# Antibody Fv design against a bacterial HPr family phosphocarrier protein

Target sequence: MECEVTVTILNRLGLHARPACRFAQKASEFNADVWLVKDGKRVDGKNILEILTFACPCGSILKVVADGIDADRAVTDLRTLVENRFGELD

Starting heavy chain (HC) and light chain (LC), each numbered sequentially: VH: QVQLVQSGAEVKKPGSSVKVSCKASGGSINEYEYSWVRQAPGQGLEWMGGISLREDTINYAQKFQGRVTITADESTSTAYMELSSLRSEDTAVYYCARSLHKFVLGSPLAIWGQGTMVTVSS VL: DIQMTQSPSTLSASVGDRVTITCRASQSINSYLAWYQQKPGKAPKLLIYKASRLQSGVPSRFSGSGSGTEFTLTISSLQPDDFATYYCQQYDIFPLTFGGGTKVEIK

Predicted starting complex, target first:
Amino acid sequence: MECEVTVTILNRLGLHARPACRFAQKASEFNADVWLVKDGKRVDGKNILEILTFACPCGSILKVVADGIDADRAVTDLRTLVENRFGELD
Amino acid sequence: QVQLVQSGAEVKKPGSSVKVSCKASGGSINEYEYSWVRQAPGQGLEWMGGISLREDTINYAQKFQGRVTITADESTSTAYMELSSLRSEDTAVYYCARSLHKFVLGSPLAIWGQGTMVTVSS
Amino acid sequence: DIQMTQSPSTLSASVGDRVTITCRASQSINSYLAWYQQKPGKAPKLLIYKASRLQSGVPSRFSGSGSGTEFTLTISSLQPDDFATYYCQQYDIFPLTFGGGTKVEIK
């Protein structure tokens, strides 16, 4: 099962080290493969170092893609994490 | 499940063109990336290019740029590869292959057609 | 273009042997590497992707490892069905590129 959702980065500083770490940690709870996709490029959503190479300032629109048995739950929970600004106030 | 069925073997003269078809039965041509890979007799695999109707993109290997045209017809679920200005070194088996992932470009090649032998001789 | 260098080009082995094939990329490809098996007259078959992920239906004696520029395919105990040619392929950036292949022959 392969699923995708579109998200917008809402954090003022964008997808920096702390949000990247939180995304990767959450993604790693799922069996499914997880990617972040933007402008035809992808990074492994479970790999902090790959995520950090992905320039995503505040307002960036990107996709969360998951493939595996729990892909539905993965994209749902990861979308929620992004929409909640990874637990950051700004 | 999904099968990729290619057109039959062809014998061509130098300077002519060949168009190989690849029909995706049991699946949708517009959801995955489809690649063309060739293999000369006794040689390795060589990626020629690929098409994604979903992403409206076509990528070609530099070596074939200008000689290869990759297209697809959604209504018949068929991909095509046309190679022009054929030379004897273009003698090879030509494979079509479908990507593993549908939402990510540049993915491994999970499903392969049976191959089409193209022989270029005078 | 990313060049993929495979070694050895030919390998002679006996049933039961542990076989190791290496693949080197000309620049980092992270873990975006696939391994394929091909038997004479047949299309290639995907064995491993993302450097170490076993494709569905592939026997567990096959394993892959590596990241960055150095990768290995290992067959822990070679079986008669495993005499074939093996190719690595990077899929990090276009154009997709294959290694030159490793033919595994019976000793």

All structures and outcomes here were predicted by computer models, and none was checked by experiment.

## Round 1: HC L105P

The HC L105P swap in CDR-H3 greatly increased predicted affinity. HC Leu105 had only grazed target Arg42, whereas proline settled against target Val37, Gly40, Lys41 and Arg42. Its compact ring probably suited this loop and its flanking strands, and may also have stiffened CDR-H3. This became the best design so far.

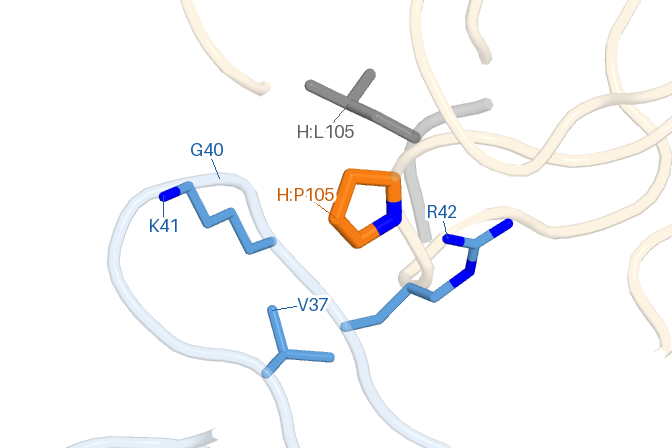
HC L105P beside target Val37, Gly40, Lys41 and Arg42, with the old side chain gray, the new one orange and target residues blue. Each close-up shows one of several predicted models, with close polar atoms joined by dashes; the text goes by what most predictions agree on, which may be fewer bonds.

## Round 2: LC D92K

With LC D92K in CDR-L3, predicted affinity held steady. Lysine gave up the aspartate's salt bridge to target Arg42 but kept the backbone hydrogen bond to it. Since even a charge reversal was tolerated, the salt bridge apparently contributed little. The swap was not kept.

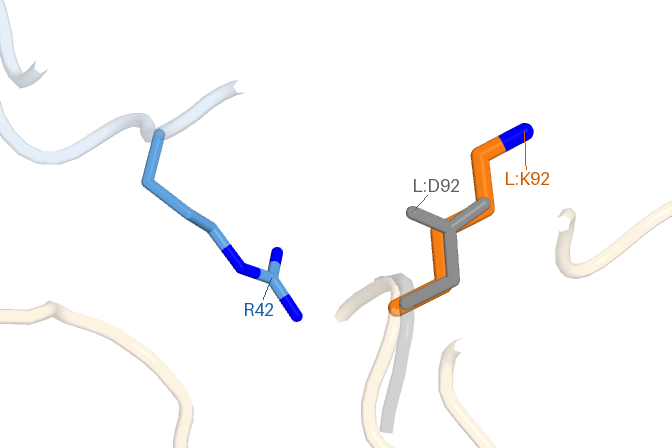
LC D92K beside target Arg42.

## Round 3: HC V104I and LC D92N

Together, HC V104I and LC D92N scored below the best design so far. Like valine, HC Ile104 touched target Trp35, Arg42 and Val65. LC Asn92 lost the salt bridge to target Arg42 but retained the backbone hydrogen bond. That loss had been harmless in round 2, casting some suspicion on isoleucine's shape, though the contacts did not explain the decline. Both were dropped.

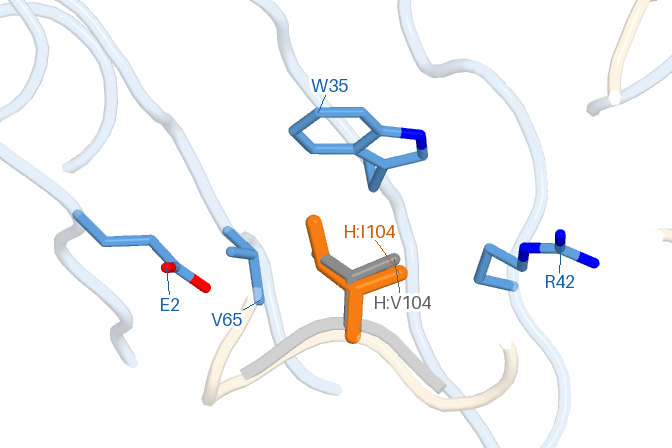
HC V104I with target Glu2, Trp35, Arg42 and Val65.

## Round 4: LC Y32F

LC Y32F in CDR-L1 was predicted to diminish binding sharply and was discarded. LC Tyr32 had rested against target Arg42 and Glu50 while hydrogen bonding to Glu50 and the backbone of target Asp44. Phenylalanine kept only the Arg42 contact, and HC Pro105 lost touch with that arginine. These side chains differ by just a hydroxyl, so its hydrogen bonds probably anchored this part of the interface.

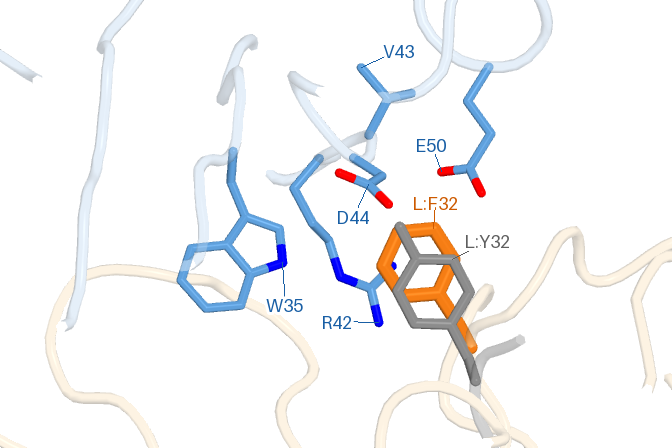
LC Y32F with target Arg42, Asp44 and Glu50.

## Round 5: HC R54Y and HC H101Y

Combining HC R54Y with HC H101Y caused a large decrease in predicted affinity. In CDR-H2, HC Arg54 had formed a salt bridge with target Glu4, despite lying near positively charged target Lys63; tyrosine merely brushed that lysine. In CDR-H3, HC Tyr101 leaned on target Trp35 but lacked histidine's hydrogen bond to target Asp67.

HC Phe103 also came away from target Glu2 and Cys3, losing its backbone hydrogen bond, which suggested a displaced loop. Neither swap could be blamed alone, and neither was kept.

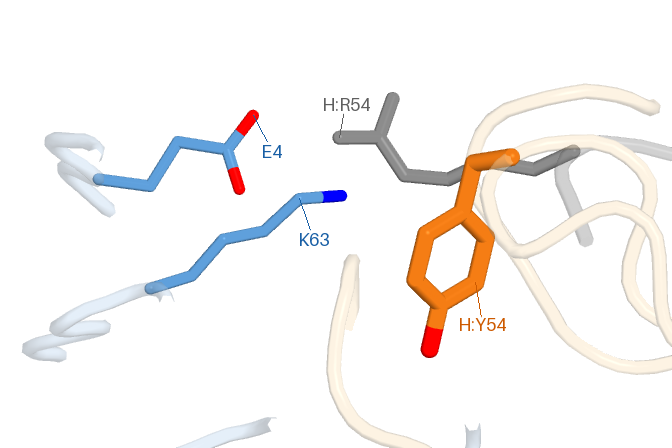
HC R54Y near target Glu4 and Lys63.

## Round 6: HC G106I and LC D92K

HC G106I with LC D92K was predicted to boost binding. In CDR-H3, HC Ile106 preserved glycine's backbone hydrogen bond to target Arg42 and added side-chain packing against it. LC Lys92 again kept only its backbone bond to that arginine, and LC Asn30 gained a hydrogen bond to target Glu50. Because LC D92K alone had been neutral, isoleucine was the likelier source of the gain. Both swaps were carried forward.

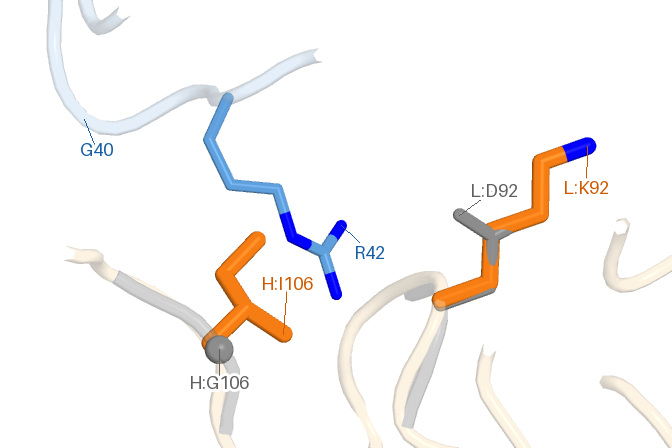
HC G106I and LC D92K with target Gly40 and Arg42.

## Round 7: HC L53R, HC R54N and HC V104L

The variant carrying HC L53R, HC R54N and HC V104L scored below the best design so far. HC position 53 made no lasting target contact with either side chain. HC Asn54 left the interface, removing the salt bridge to target Glu4. HC Leu104 stayed on target Trp35 and Val65 but no longer reached target Arg42, which also lost its backbone hydrogen bond with HC Ile106. The cost could not be assigned to one swap, and the set was dropped.

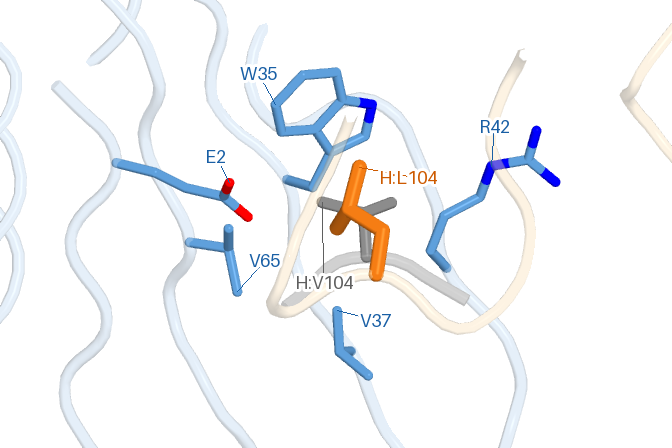
HC V104L with target Trp35, Arg42 and Val65.

## Round 8: HC P105T and LC R53K

Predicted affinity decreased steeply with HC P105T and LC R53K. HC Thr105 touched target Gly40 and made a backbone hydrogen bond to target Arg42, but lacked proline's broad packing. In CDR-L2, LC Lys53 preserved the salt bridge to target Asp33 and lay against that residue. LC Asn30 lost its bond to target Glu50. Removing proline seemed the more probable cause, and neither swap was retained.

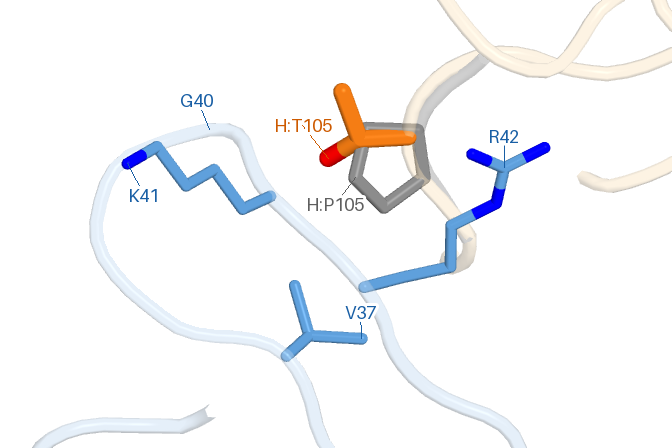
HC P105T with target Val37, Gly40, Lys41 and Arg42.

## Round 9: HC A110D

HC A110D scored about level with the best design so far and was not adopted. Neither alanine nor aspartate at this CDR-H3 position engaged the target. The hydrogen bond between LC Asn30 and target Glu50 disappeared at no evident cost, suggesting that it mattered little.

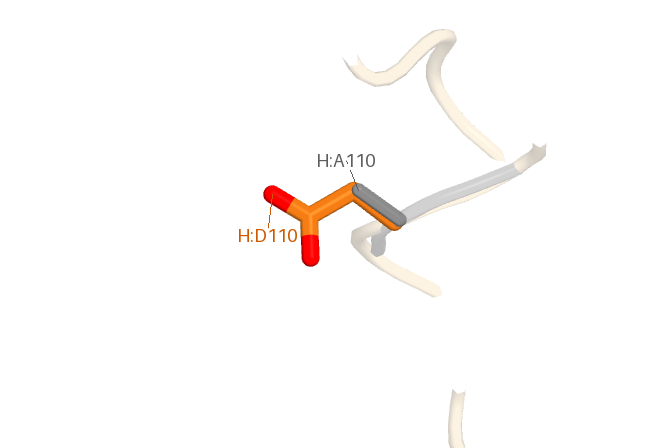
HC A110D, with no target residue near enough to show.

## Round 10: LC N30G and LC Y32E

The CDR-L1 swaps LC N30G and LC Y32E were predicted to diminish binding. LC Gly30 made no contact, while LC Glu32 traded tyrosine's packing and hydrogen bonds for a salt bridge to target Arg42. LC Lys50 lost its salt bridge to target Asp44, and LC Lys92 exchanged its backbone bond to target Arg42 for a salt bridge to target Glu50. HC Glu55 reached target Gly40. The new contacts apparently could not replace the old network, and the pair was set aside.

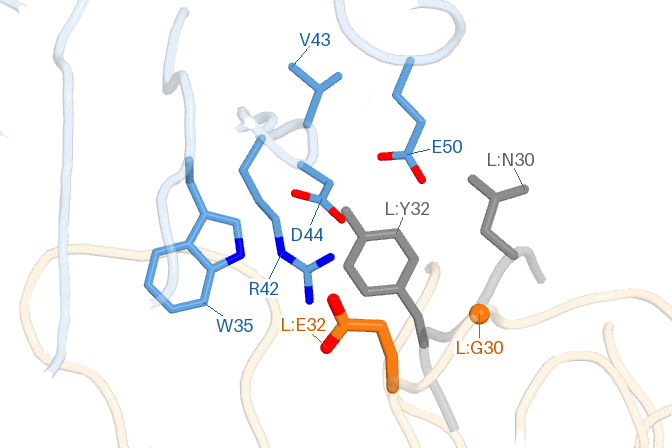
LC Y32E and LC N30G with target Arg42, Asp44 and Glu50.

## Round 11: HC E33P, HC R54N and HC V104L

With HC E33P, HC R54N and HC V104L, predicted affinity increased. HC position 33 in CDR-H1 stayed clear of the target before and after. HC Asn54 again gave up the salt bridge to target Glu4, and HC Leu104 contacted target Trp35 and Val65 but not Arg42. HC Glu55 gained a salt bridge to target Lys63, though near negatively charged target Glu4. HC His101 settled against target Asp67, and LC Asn30 lost its bond to target Glu50.

Round 7 had shared two of these swaps, so the difference lay in adding HC Pro33, omitting HC Arg53, or both, presumably through effects on loop shape. All three swaps entered the best design so far.

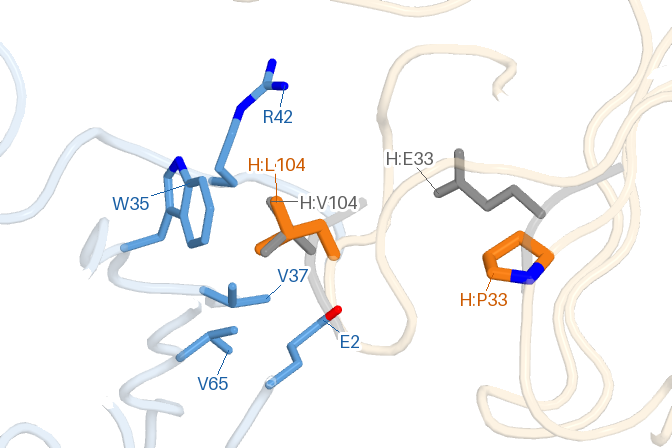
HC V104L and HC E33P, shown with target Trp35, Arg42 and Val65.

## Round 12: HC E55D, HC L104I and LC Y32A

The combination of HC E55D, HC L104I and LC Y32A scored far below the best design so far and was discarded. The shorter HC Asp55 no longer reached target Lys63, while HC Ile104 added contact with target Arg42. LC Ala32 only skimmed that arginine and lost tyrosine's hydrogen bonds.

HC Pro105 withdrew from target Lys41 and Arg42, LC Tyr91 replaced its backbone bond to Arg42 with packing, and LC Lys50 gained a salt bridge to target Asp33. Given round 4, losing the tyrosine was a likely contributor.

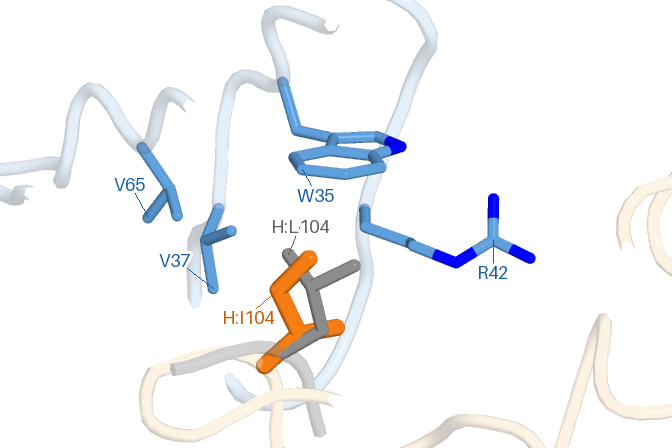
HC L104I with target Trp35, Val37, Arg42 and Val65.

## Round 13: LC R53K

On its own, LC R53K left predicted affinity essentially unchanged and was not kept. Lysine formed the same salt bridge to target Asp33 as arginine, so either positive side chain seemed adequate. This strengthened the case that HC P105T had caused the decline in round 8.

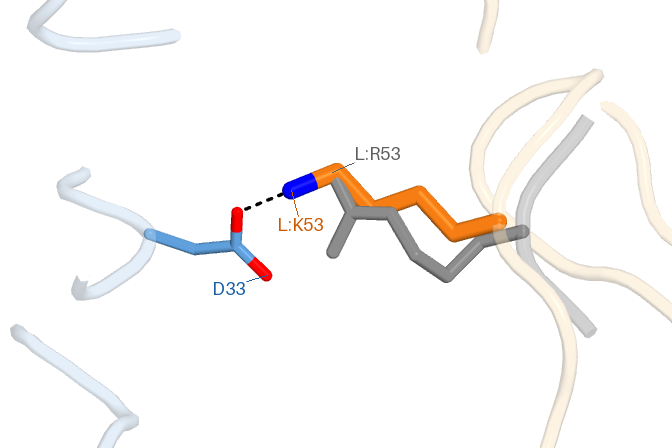
LC R53K beside target Asp33.

## Round 14: HC E55Y, HC L104V and HC I106Q

Introducing HC E55Y, HC L104V and HC I106Q decreased predicted affinity. HC Tyr55 lay against target Lys63 without a salt bridge, and HC Val104 touched target Trp35 and Arg42 but missed Val65. HC Ile106 had by now only light contact with target Gly40 and Arg42; glutamine hydrogen bonded to the Gly40 backbone.

LC Asn30 regained its bond to target Glu50, but packing was lost between HC His101 and target Asp67, and between HC Pro105 and target Lys41. These scattered losses may have outweighed the new bonds. None of the swaps was retained.

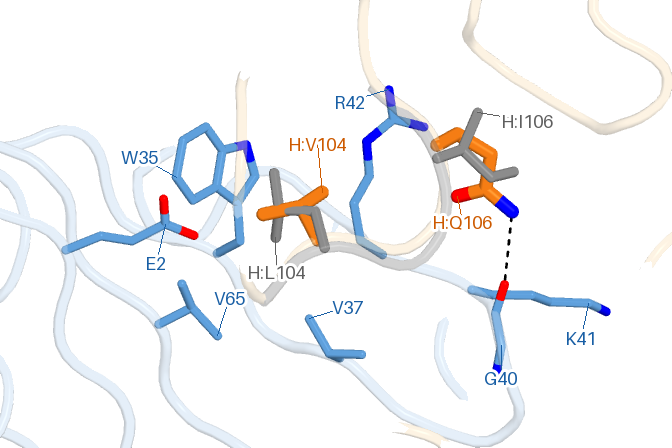
HC L104V and HC I106Q with target Trp35, Gly40, Arg42 and Val65.

## Round 15: LC K50N and LC Y91E

LC K50N plus LC Y91E was predicted to diminish binding, and both were dropped. In CDR-L2, LC Asn50 lost lysine's salt bridge to target Asp44. In CDR-L3, LC Glu91 formed a salt bridge to target Arg42 in place of a backbone hydrogen bond. That arginine gained contact with HC Leu104 but lost HC Pro105 and LC Lys92, while LC Tyr32 stopped packing against target Glu50. As in round 10, a new acidic partner for the arginine did not appear to offset the disruption.

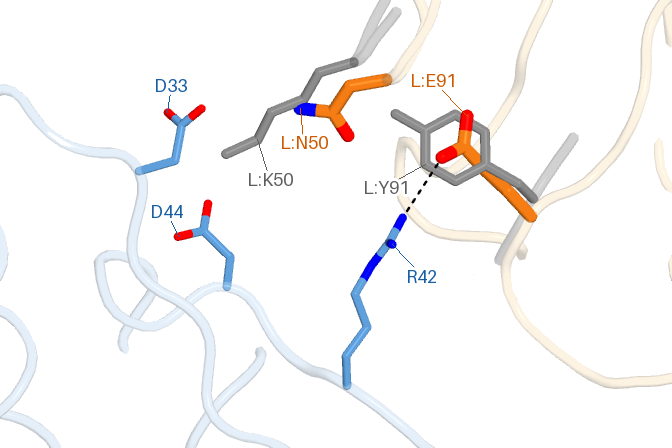
LC Y91E and LC K50N with target Asp33, Arg42 and Asp44.

## Round 16: HC P105A and LC Y32W

Pairing HC P105A with LC Y32W brought a large decrease in predicted affinity. HC Ala105 retained none of proline's contacts. LC Trp32 spread over target Trp35, Arg42 and Asp44, but lacked tyrosine's hydrogen bonds and its contact with target Glu50. HC His101 also lost its packing against target Asp67. Both positions had already appeared sensitive, so either swap could have been responsible, and neither was kept.

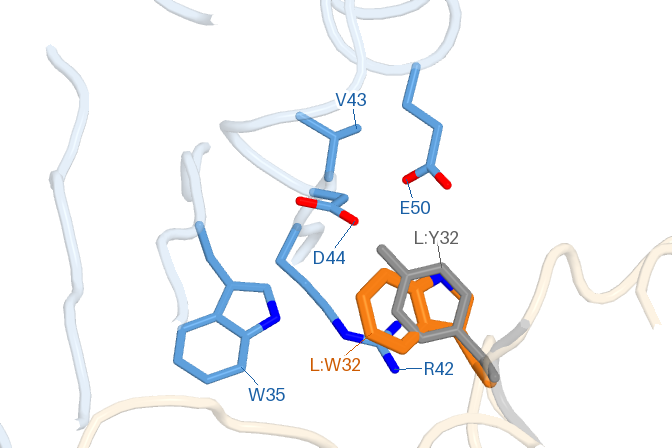
LC Y32W with target Trp35, Arg42, Asp44 and Glu50.

## Round 17: HC L104F

HC L104F scored far below the best design so far and was rejected. Leucine had fitted against target Trp35 and Val65, but with phenylalanine the complex could not be modelled reliably, leaving its contacts unknown. The rigid ring may have been too bulky for this spot.

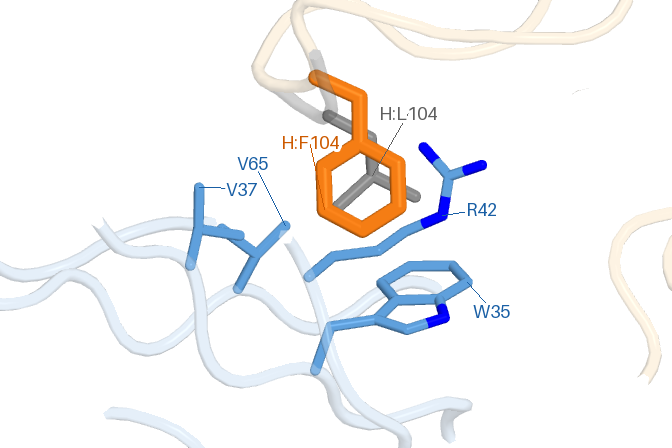
HC L104F with target Trp35, Val37, Arg42 and Val65.

## Round 18: LC N30H and LC K92Q

LC N30H with LC K92Q made no clear difference to predicted affinity. LC His30 rested against target Glu50, which asparagine had only brushed, and LC Gln92 hydrogen bonded to target Arg42 in place of lysine's backbone bond. HC Phe103 gained a backbone hydrogen bond to target Lys63. Both swapped positions seemed tolerant, and the pair was not adopted.

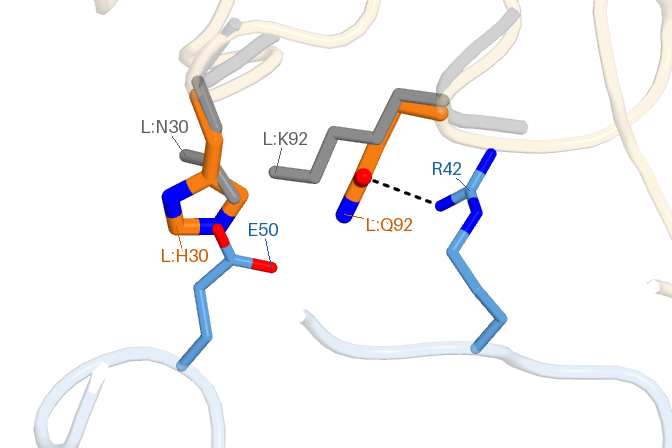
LC K92Q and LC N30H with target Arg42 and Glu50.

## The final design

The best design overall came from round 11 and carried HC E33P, R54N, V104L, L105P and G106I with LC D92K. Its predicted affinity was far above that of the starting design, and its interface was modelled with confidence.

Final sequences: VH: QVQLVQSGAEVKKPGSSVKVSCKASGGSINEYPYSWVRQAPGQGLEWMGGISLNEDTINYAQKFQGRVTITADESTSTAYMELSSLRSEDTAVYYCARSLHKFLPISPLAIWGQGTMVTVSS VL: DIQMTQSPSTLSASVGDRVTITCRASQSINSYLAWYQQKPGKAPKLLIYKASRLQSGVPSRFSGSGSGTEFTLTISSLQPDDFATYYCQQYKIFPLTFGGGTKVEIK

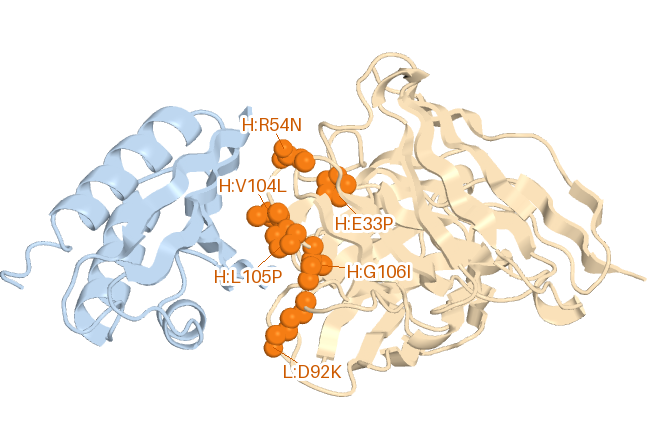
The whole final complex, with the target pale blue, the binder pale orange and side chains that differ from the start as orange spheres.

## What the predictions favor against this target

The predictions favored a CDR-H3 fitted closely to the target's strands. Proline at HC 105, covering target Val37 and Gly40 through Arg42, gave the clearest gain. HC 104 suited a moderate aliphatic side chain, with leucine against target Trp35 and Val65 in the final design. HC His101 lay against target Trp35 and Asp67, while HC Lys102 and Phe103 made backbone hydrogen bonds to target Glu2, although none of these was varied alone. Isoleucine at HC 106 probably helped, despite its slight final contact.

On the light chain, the predictions favored LC Tyr32, with its ring against target Arg42 and its hydroxyl available to target Glu50 and the Asp44 backbone. Backbone hydrogen bonds from LC 91 and 92 also held target Arg42. Complementary charges completed the interface: LC Lys50 with target Asp44, arginine or lysine at LC 53 with target Asp33, and HC Glu55 with target Lys63. LC 30, LC 92 and HC 110 appeared more forgiving.

The changes to avoid, on these predictions, were replacing HC Pro105 or LC Tyr32, placing phenylalanine at HC 104, and trading established hydrogen bonds and packing for new salt bridges to target Arg42.